# Side-chain changes in a nanobody designed against a bacterial carrier domain

The target was a bacterial carrier domain-containing protein.

Target sequence: MNVYQATVLFRRVLENPQVTAESDFFHAGGDSLLATRVLSAVAREYGVELTFEDFLLAPTPAALASTVTGGPR

Starting nanobody, numbered sequentially along the chain: EVQLVESGGGLVQPGRSLTLSCAASGFTVSETGNGWYRQAPGKQRELVAAILRGSTWYADSVKGRFTISRDNAKNSIYLQMNSLRPEDTALYYCAADVLSGGKDVKYWGQGTQVTVSS

However plausible, the structures and binding effects described here were predicted, not measured.

## Step 1: Position 33

Binder glycine 33, a CDR1 residue that grazed target Leu33 and Thr36, was changed to aspartate. The variant ranked far lower than the starting design, which remained the parent sequence. No reliable binding mode emerged, probably because there was too little room to accommodate a charged side chain.

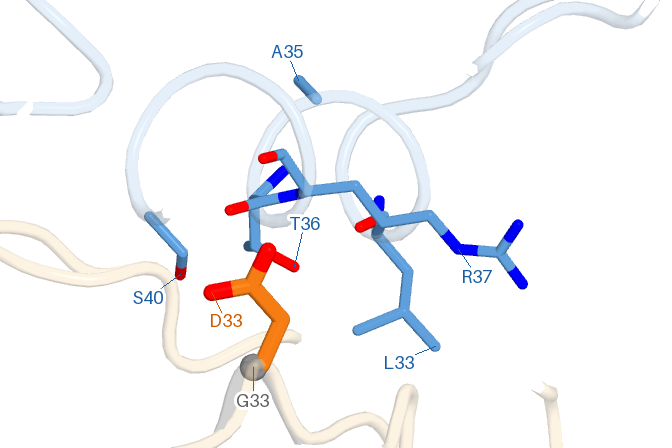
Binder glycine 33 (gray) to aspartate (orange), overlaid on the parent pose, with target residues including Leu33 and Thr36 in blue. Here and below, any dashes link polar atoms that lie close in one sampled model; the text counts only contacts that most of the models share.

## Step 2: Position 34

Binder asparagine 34, in marginal contact with target Leu33, was changed to methionine. Predicted binding was stronger, and the variant became the parent sequence. Methionine hardly touched Leu33 either. Elsewhere, binder Leu99 met target Arg44, binder Lys106 approached target Arg37, and binder Arg53 lost a hydrogen bond to the target Leu50 backbone. The benefit may have been indirect, arising from how the loops were supported.

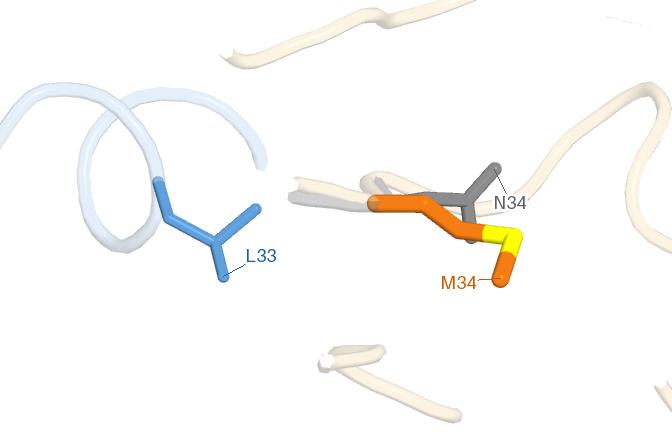
Binder asparagine 34 to methionine, beside target Leu33.

## Step 3: Position 106

In CDR3, binder lysine 106 was changed to tyrosine. The lysine lay near another positive charge, target Arg37. This variant ranked lower and was set aside. Tyrosine removed the like-charge pairing, packed against target Leu33, Leu34 and Arg37, and hydrogen-bonded to the Leu34 backbone, so the contacts did not explain the decline.

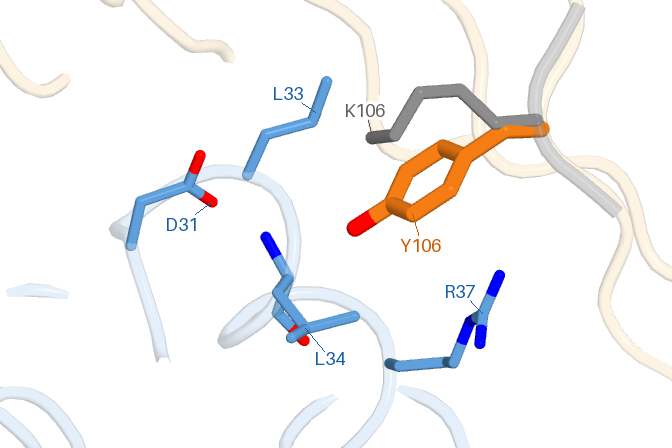
Binder lysine 106 to tyrosine, with target Leu33, Leu34 and Arg37.

## Step 4: Positions 52 and 99

Two binder changes came together: leucine 52 to phenylalanine and leucine 99 to glycine. Leu52 had rested on target Thr36 and Leu39, and Leu99 on target Arg44. Predicted binding was much weaker, and neither change was kept. The new ring reached target Thr36, Leu39, Ser40 and Phe52, but binder Ala50 lost target Phe52, and the glycine made no lasting contact. Crowding by the ring, a looser CDR3, or both could have been responsible.

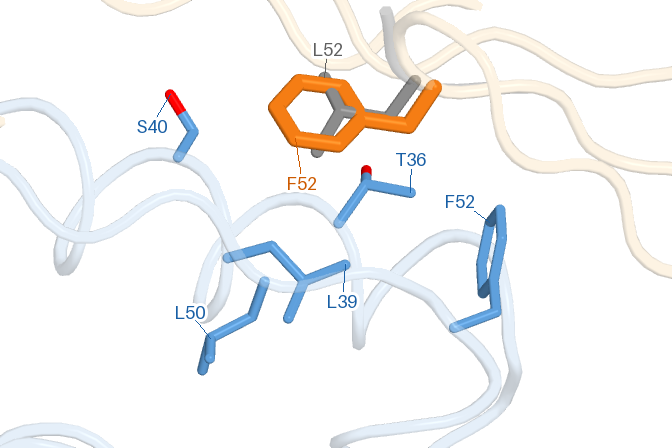
Binder leucine 52 to phenylalanine, among target Thr36, Leu39, Ser40 and Phe52.

## Step 5: Positions 56 and 105

This step changed binder threonine 56 to phenylalanine and valine 105 to threonine. The old residues only brushed target Phe52 and Arg37, respectively. The pair was expected to enhance affinity, and both entered the parent sequence. The new residues remained just as peripheral, so the contacts offered no explanation, and neither change could be credited alone.

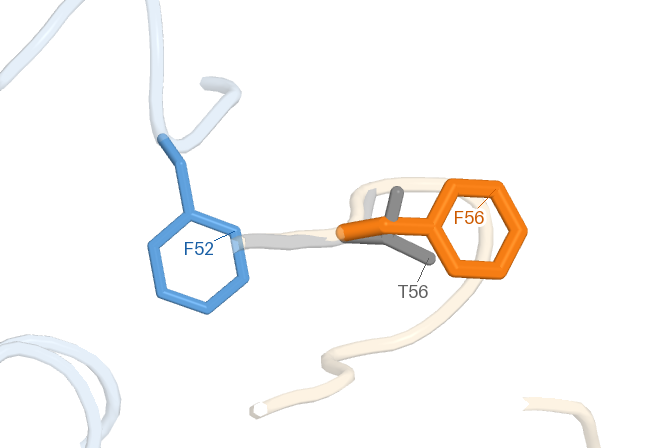
Binder threonine 56 to phenylalanine, near target Phe52.

## Step 6: Position 57

Binder tryptophan 57 in CDR2 was changed to tyrosine. The tryptophan had hydrogen-bonded to target Ser32 and lain against target Ser32 and Phe52. The variant ranked far lower and was discarded. Its complex could not be modelled with confidence. Tyrosine is also aromatic and can donate a hydrogen bond, which suggested that the particular shape of the indole mattered.

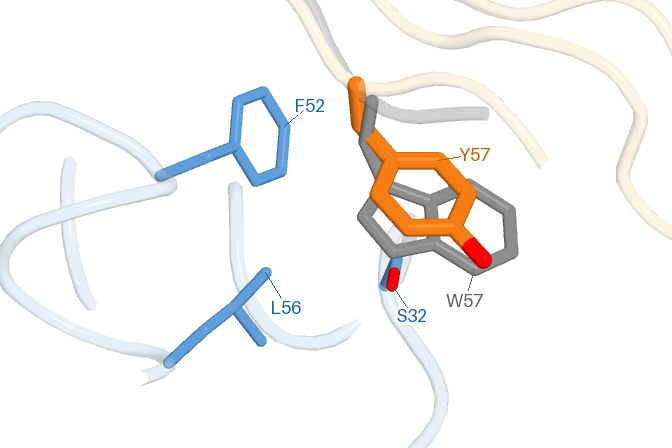
Binder tryptophan 57 to tyrosine, with target Ser32, Phe52 and Leu56.

## Step 7: Position 34

Binder methionine 34, which skimmed target Leu33, was changed back to asparagine. Predicted binding was weaker, so methionine stayed. The light contact persisted, and binder Arg53 regained its hydrogen bond to the target Leu50 backbone. That bond apparently counted for less than whatever methionine contributed, perhaps packing within the nanobody.

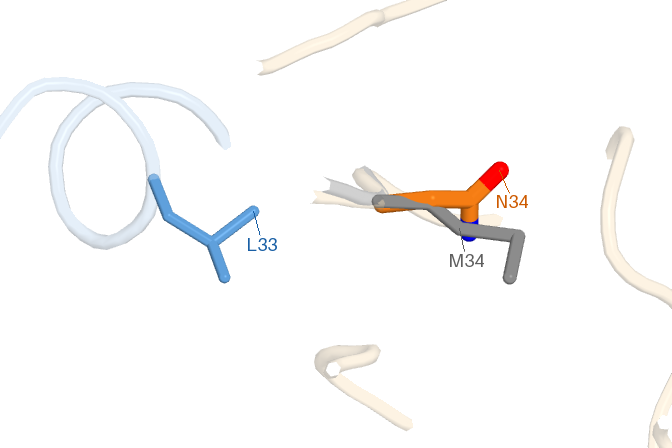
Binder methionine 34 to asparagine, beside target Leu33.

## Step 8: Position 33

Binder glycine 33, lightly touching target Leu33 and Thr36, was changed to glutamate. The change was expected to reduce affinity greatly and was dropped. As with aspartate, no dependable pose was found. A longer side chain did not rescue the carboxylate, consistent with a backbone lying too close to the target helix for either acid.

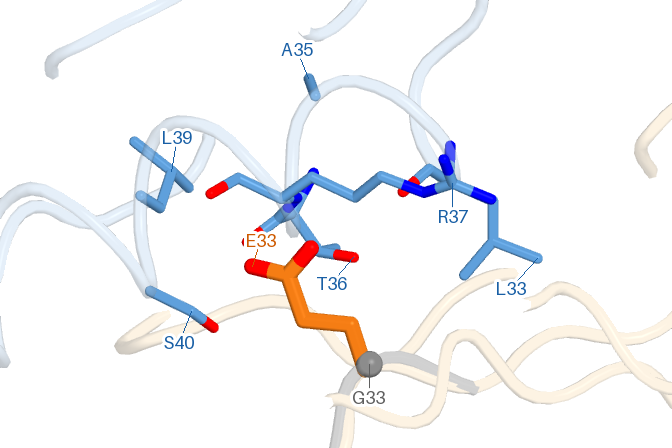
Binder glycine 33 to glutamate, overlaid on the parent pose near target Leu33, Thr36 and Arg37.

## Step 9: Position 57

Binder tryptophan 57, the partner of target Ser32 and Phe52, was changed to isoleucine. The variant ranked far below the parent sequence, which was retained. Its placement on the target was uncertain. Isoleucine has neither a flat ring nor a side-chain hydrogen-bond donor, and hydrophobicity alone seemed insufficient.

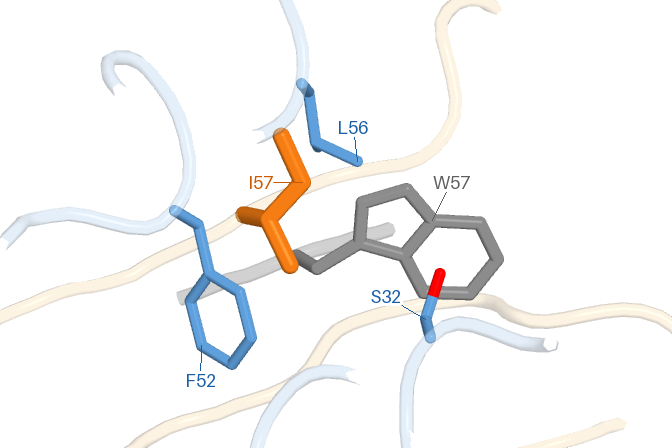
Binder tryptophan 57 to isoleucine, with target Ser32, Phe52 and Leu56.

## Step 10: Positions 53 and 55

The binder changes were arginine 53 to isoleucine and serine 55 to valine. Arg53 had formed a salt bridge with target Glu49, while Ser55 had contacted target Thr51 and Phe52 and hydrogen-bonded to the latter's backbone. Predicted binding was far weaker, and the pair was rejected. No convincing complex resulted. Placing nonpolar groups opposite polar partners was a likely cause, although the two effects could not be separated.

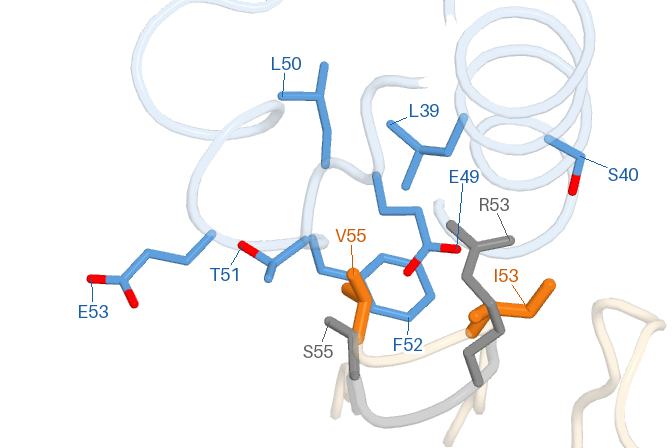
Binder arginine 53 to isoleucine and serine 55 to valine, overlaid on the parent pose by target Glu49, Thr51 and Phe52.

## Step 11: Positions 57 and 95

Binder tryptophan 57 was changed to methionine, and alanine 95 to leucine. The tryptophan had engaged target Ser32 and Phe52, whereas the alanine scarcely reached target Leu33. The combination ranked far lower and was not carried forward. It yielded no trustworthy pose. Loss of the indole may have sufficed, given steps 6 and 9, but the bulkier leucine could have contributed.

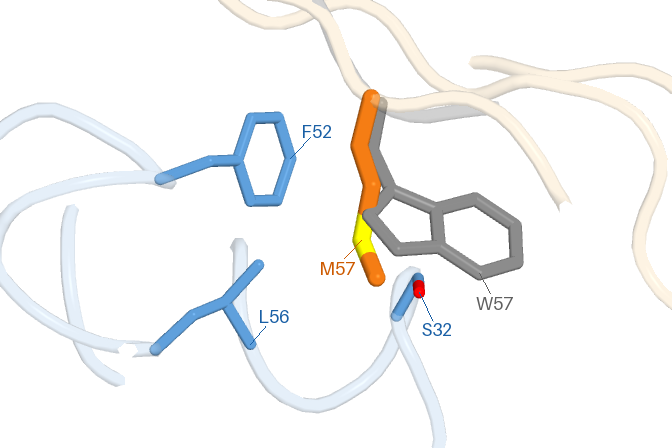
Binder tryptophan 57 to methionine, with target Ser32, Phe52 and Leu56.

## Step 12: Position 99

Binder leucine 99, which leaned on target Arg44, was changed to tryptophan. The variant ranked higher and became the parent sequence. Tryptophan kept the same partner, while binder Glu31 came near the like charge of target Glu49. An indole can offer arginine a broad surface and a cation–π interaction, which may have accounted for the gain.

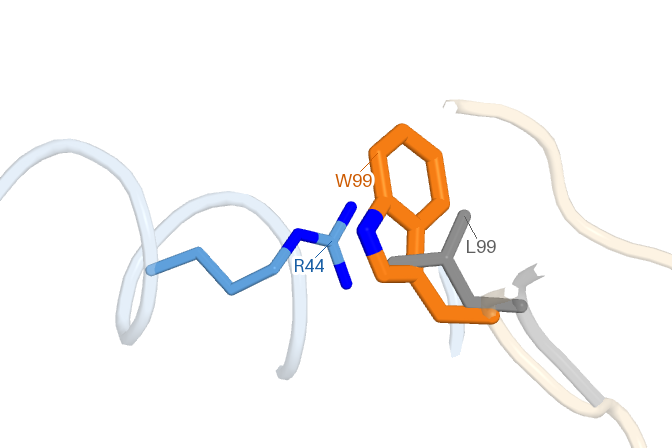
Binder leucine 99 to tryptophan, beside target Arg44.

## Step 13: Position 95

Binder alanine 95, just within reach of target Leu33, was changed to isoleucine. Predicted binding weakened, and alanine was retained. Isoleucine packed against target Leu33, but binder Tyr37 ceased to do so. The larger side chain appeared to displace an existing contact.

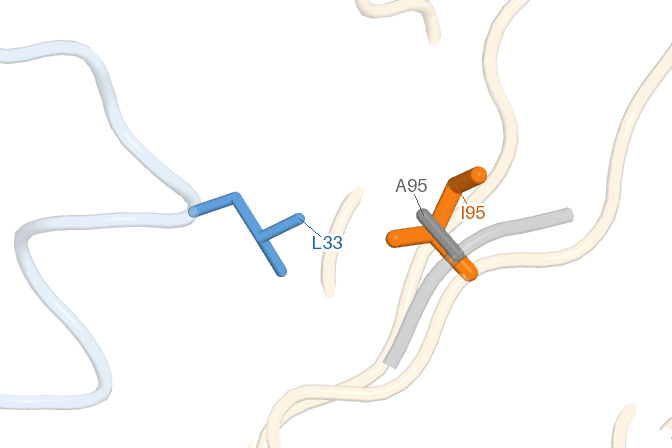
Binder alanine 95 to isoleucine, beside target Leu33.

## Step 14: Position 53

Binder arginine 53, salt-bridged to target Glu49, was changed to tyrosine. This was expected to reduce affinity, and the parent sequence stood. The ring lay against target Ala43 and Glu49, and binder Glu31 no longer sat near Glu49. Neither effect seemed to compensate for the lost charge pair.

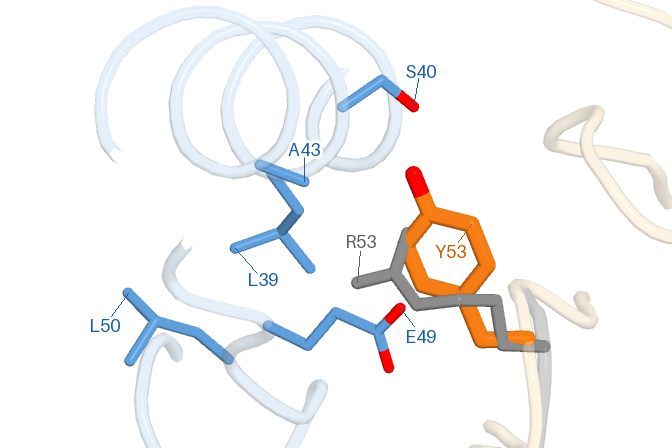
Binder arginine 53 to tyrosine, with target Ala43 and Glu49.

## Step 15: Positions 55 and 57

Binder serine 55 was changed to threonine, and tryptophan 57 to serine. The former had contacted target Thr51 and Phe52, the latter target Ser32 and Phe52. The variant ranked lower and was not kept.

Thr55 preserved the old contacts, including the backbone hydrogen bond, and Ser57 still hydrogen-bonded to target Ser32 and touched target Phe52. Packing shifted nearby: binder Ala50 gained target Ser32, binder Asp97 replaced binder Leu47 against target Leu33, and binder Leu52 lost target Phe52. The missing indole surface was a plausible cost. The surviving hydrogen bond may have made the decline milder than with other replacements of Trp57, though the role of Thr55 was not isolated.

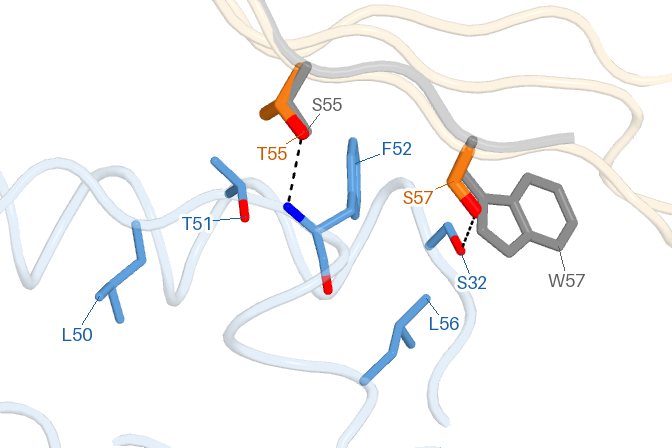
Binder serine 55 to threonine and tryptophan 57 to serine, with target Ser32, Thr51 and Phe52.

## Step 16: Position 53

Binder arginine 53, the charged partner of target Glu49, was changed to asparagine. Predicted binding was weaker, so arginine remained. Asparagine touched and hydrogen-bonded to Glu49, which was no longer close to binder Glu31. As with tyrosine, a neutral contact appeared to be worth less than the salt bridge.

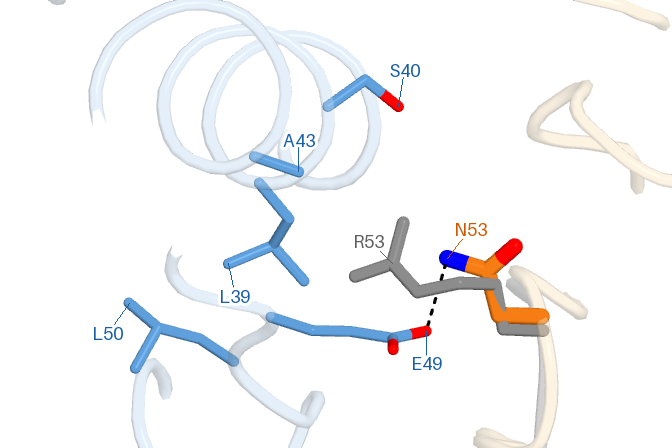
Binder arginine 53 to asparagine, with target Glu49 and Leu50.

## Step 17: Position 51

Binder isoleucine 51, in glancing contact with target Phe52, was changed to leucine. The ranking was essentially unchanged, and the parent sequence was kept. Leucine brushed target Thr36 and Phe52, while binder Ala50 and Leu52 lost their packing against that phenylalanine. The two similar hydrophobic side chains seemed about equally acceptable.

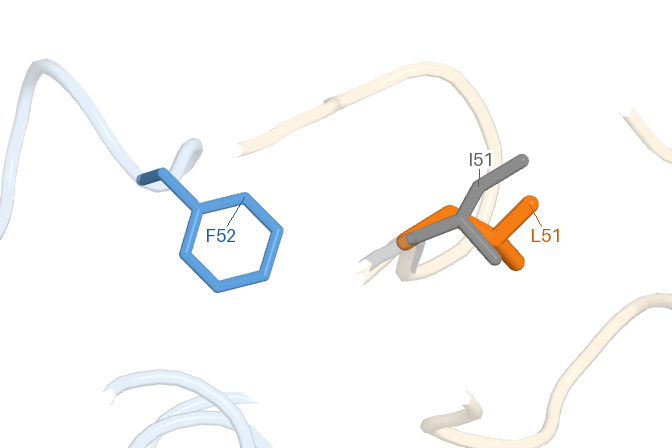
Binder isoleucine 51 to leucine, near target Phe52.

## Step 18: Position 97

Binder aspartate 97, which formed a salt bridge with target Arg37, was changed to asparagine. Predicted binding was about the same, and aspartate stayed. Asparagine still lay against Arg37 and hydrogen-bonded to target Thr36, Arg37 and the Leu33 backbone, while binder Lys106 was no longer near Arg37. These adjustments may have offset the lost salt bridge.

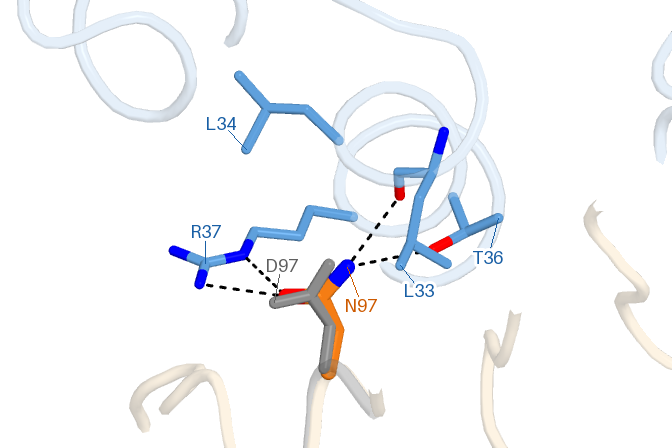
Binder aspartate 97 to asparagine, with target Leu33, Thr36 and Arg37.

## The resulting design and the target's preferences

The best design was the parent sequence established in step 12, which ranked far higher than the start and had a confidently predicted interface. It carried asparagine 34 to methionine, threonine 56 to phenylalanine, leucine 99 to tryptophan and valine 105 to threonine.

Final sequence: EVQLVESGGGLVQPGRSLTLSCAASGFTVSETGMGWYRQAPGKQRELVAAILRGSFWYADSVKGRFTISRDNAKNSIYLQMNSLRPEDTALYYCAADVWSGGKDTKYWGQGTQVTVSS

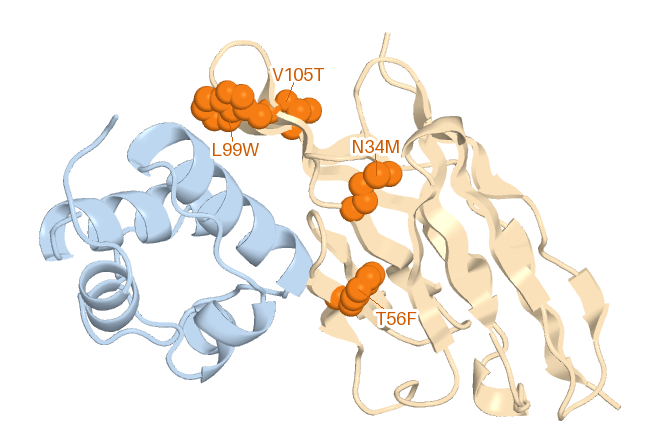
The final complex, with the target in pale blue, the binder in pale orange and side chains differing from the start as orange spheres.

The predictions favored an interface anchored by CDR2: tryptophan at binder position 57 against target Ser32 and Phe52, and a positively charged arginine at 53 opposite target Glu49. Beside them, the binder's small, polar Ser55 bonded to the target backbone, and its Ala50 and Leu52 supplied nonpolar packing. Framework residues Tyr37 and Leu47, which were never varied, covered the target from Asp31 to Leu33.

In CDR3, the predictions preferred tryptophan to leucine at position 99 against target Arg44, and accepted either aspartate or asparagine at 97 against target Arg37. They also favored binder Met34 and the pair Phe56 and Thr105, although these hardly touched the target.

The binder changes to avoid, by the same predictions, were acidic residues in place of Gly33, neutral replacements for Arg53, loss of Trp57, extra bulk at Ala95, tyrosine at 106, and phenylalanine at 52 combined with glycine at 99. Additional contacts alone did not ensure stronger predicted binding.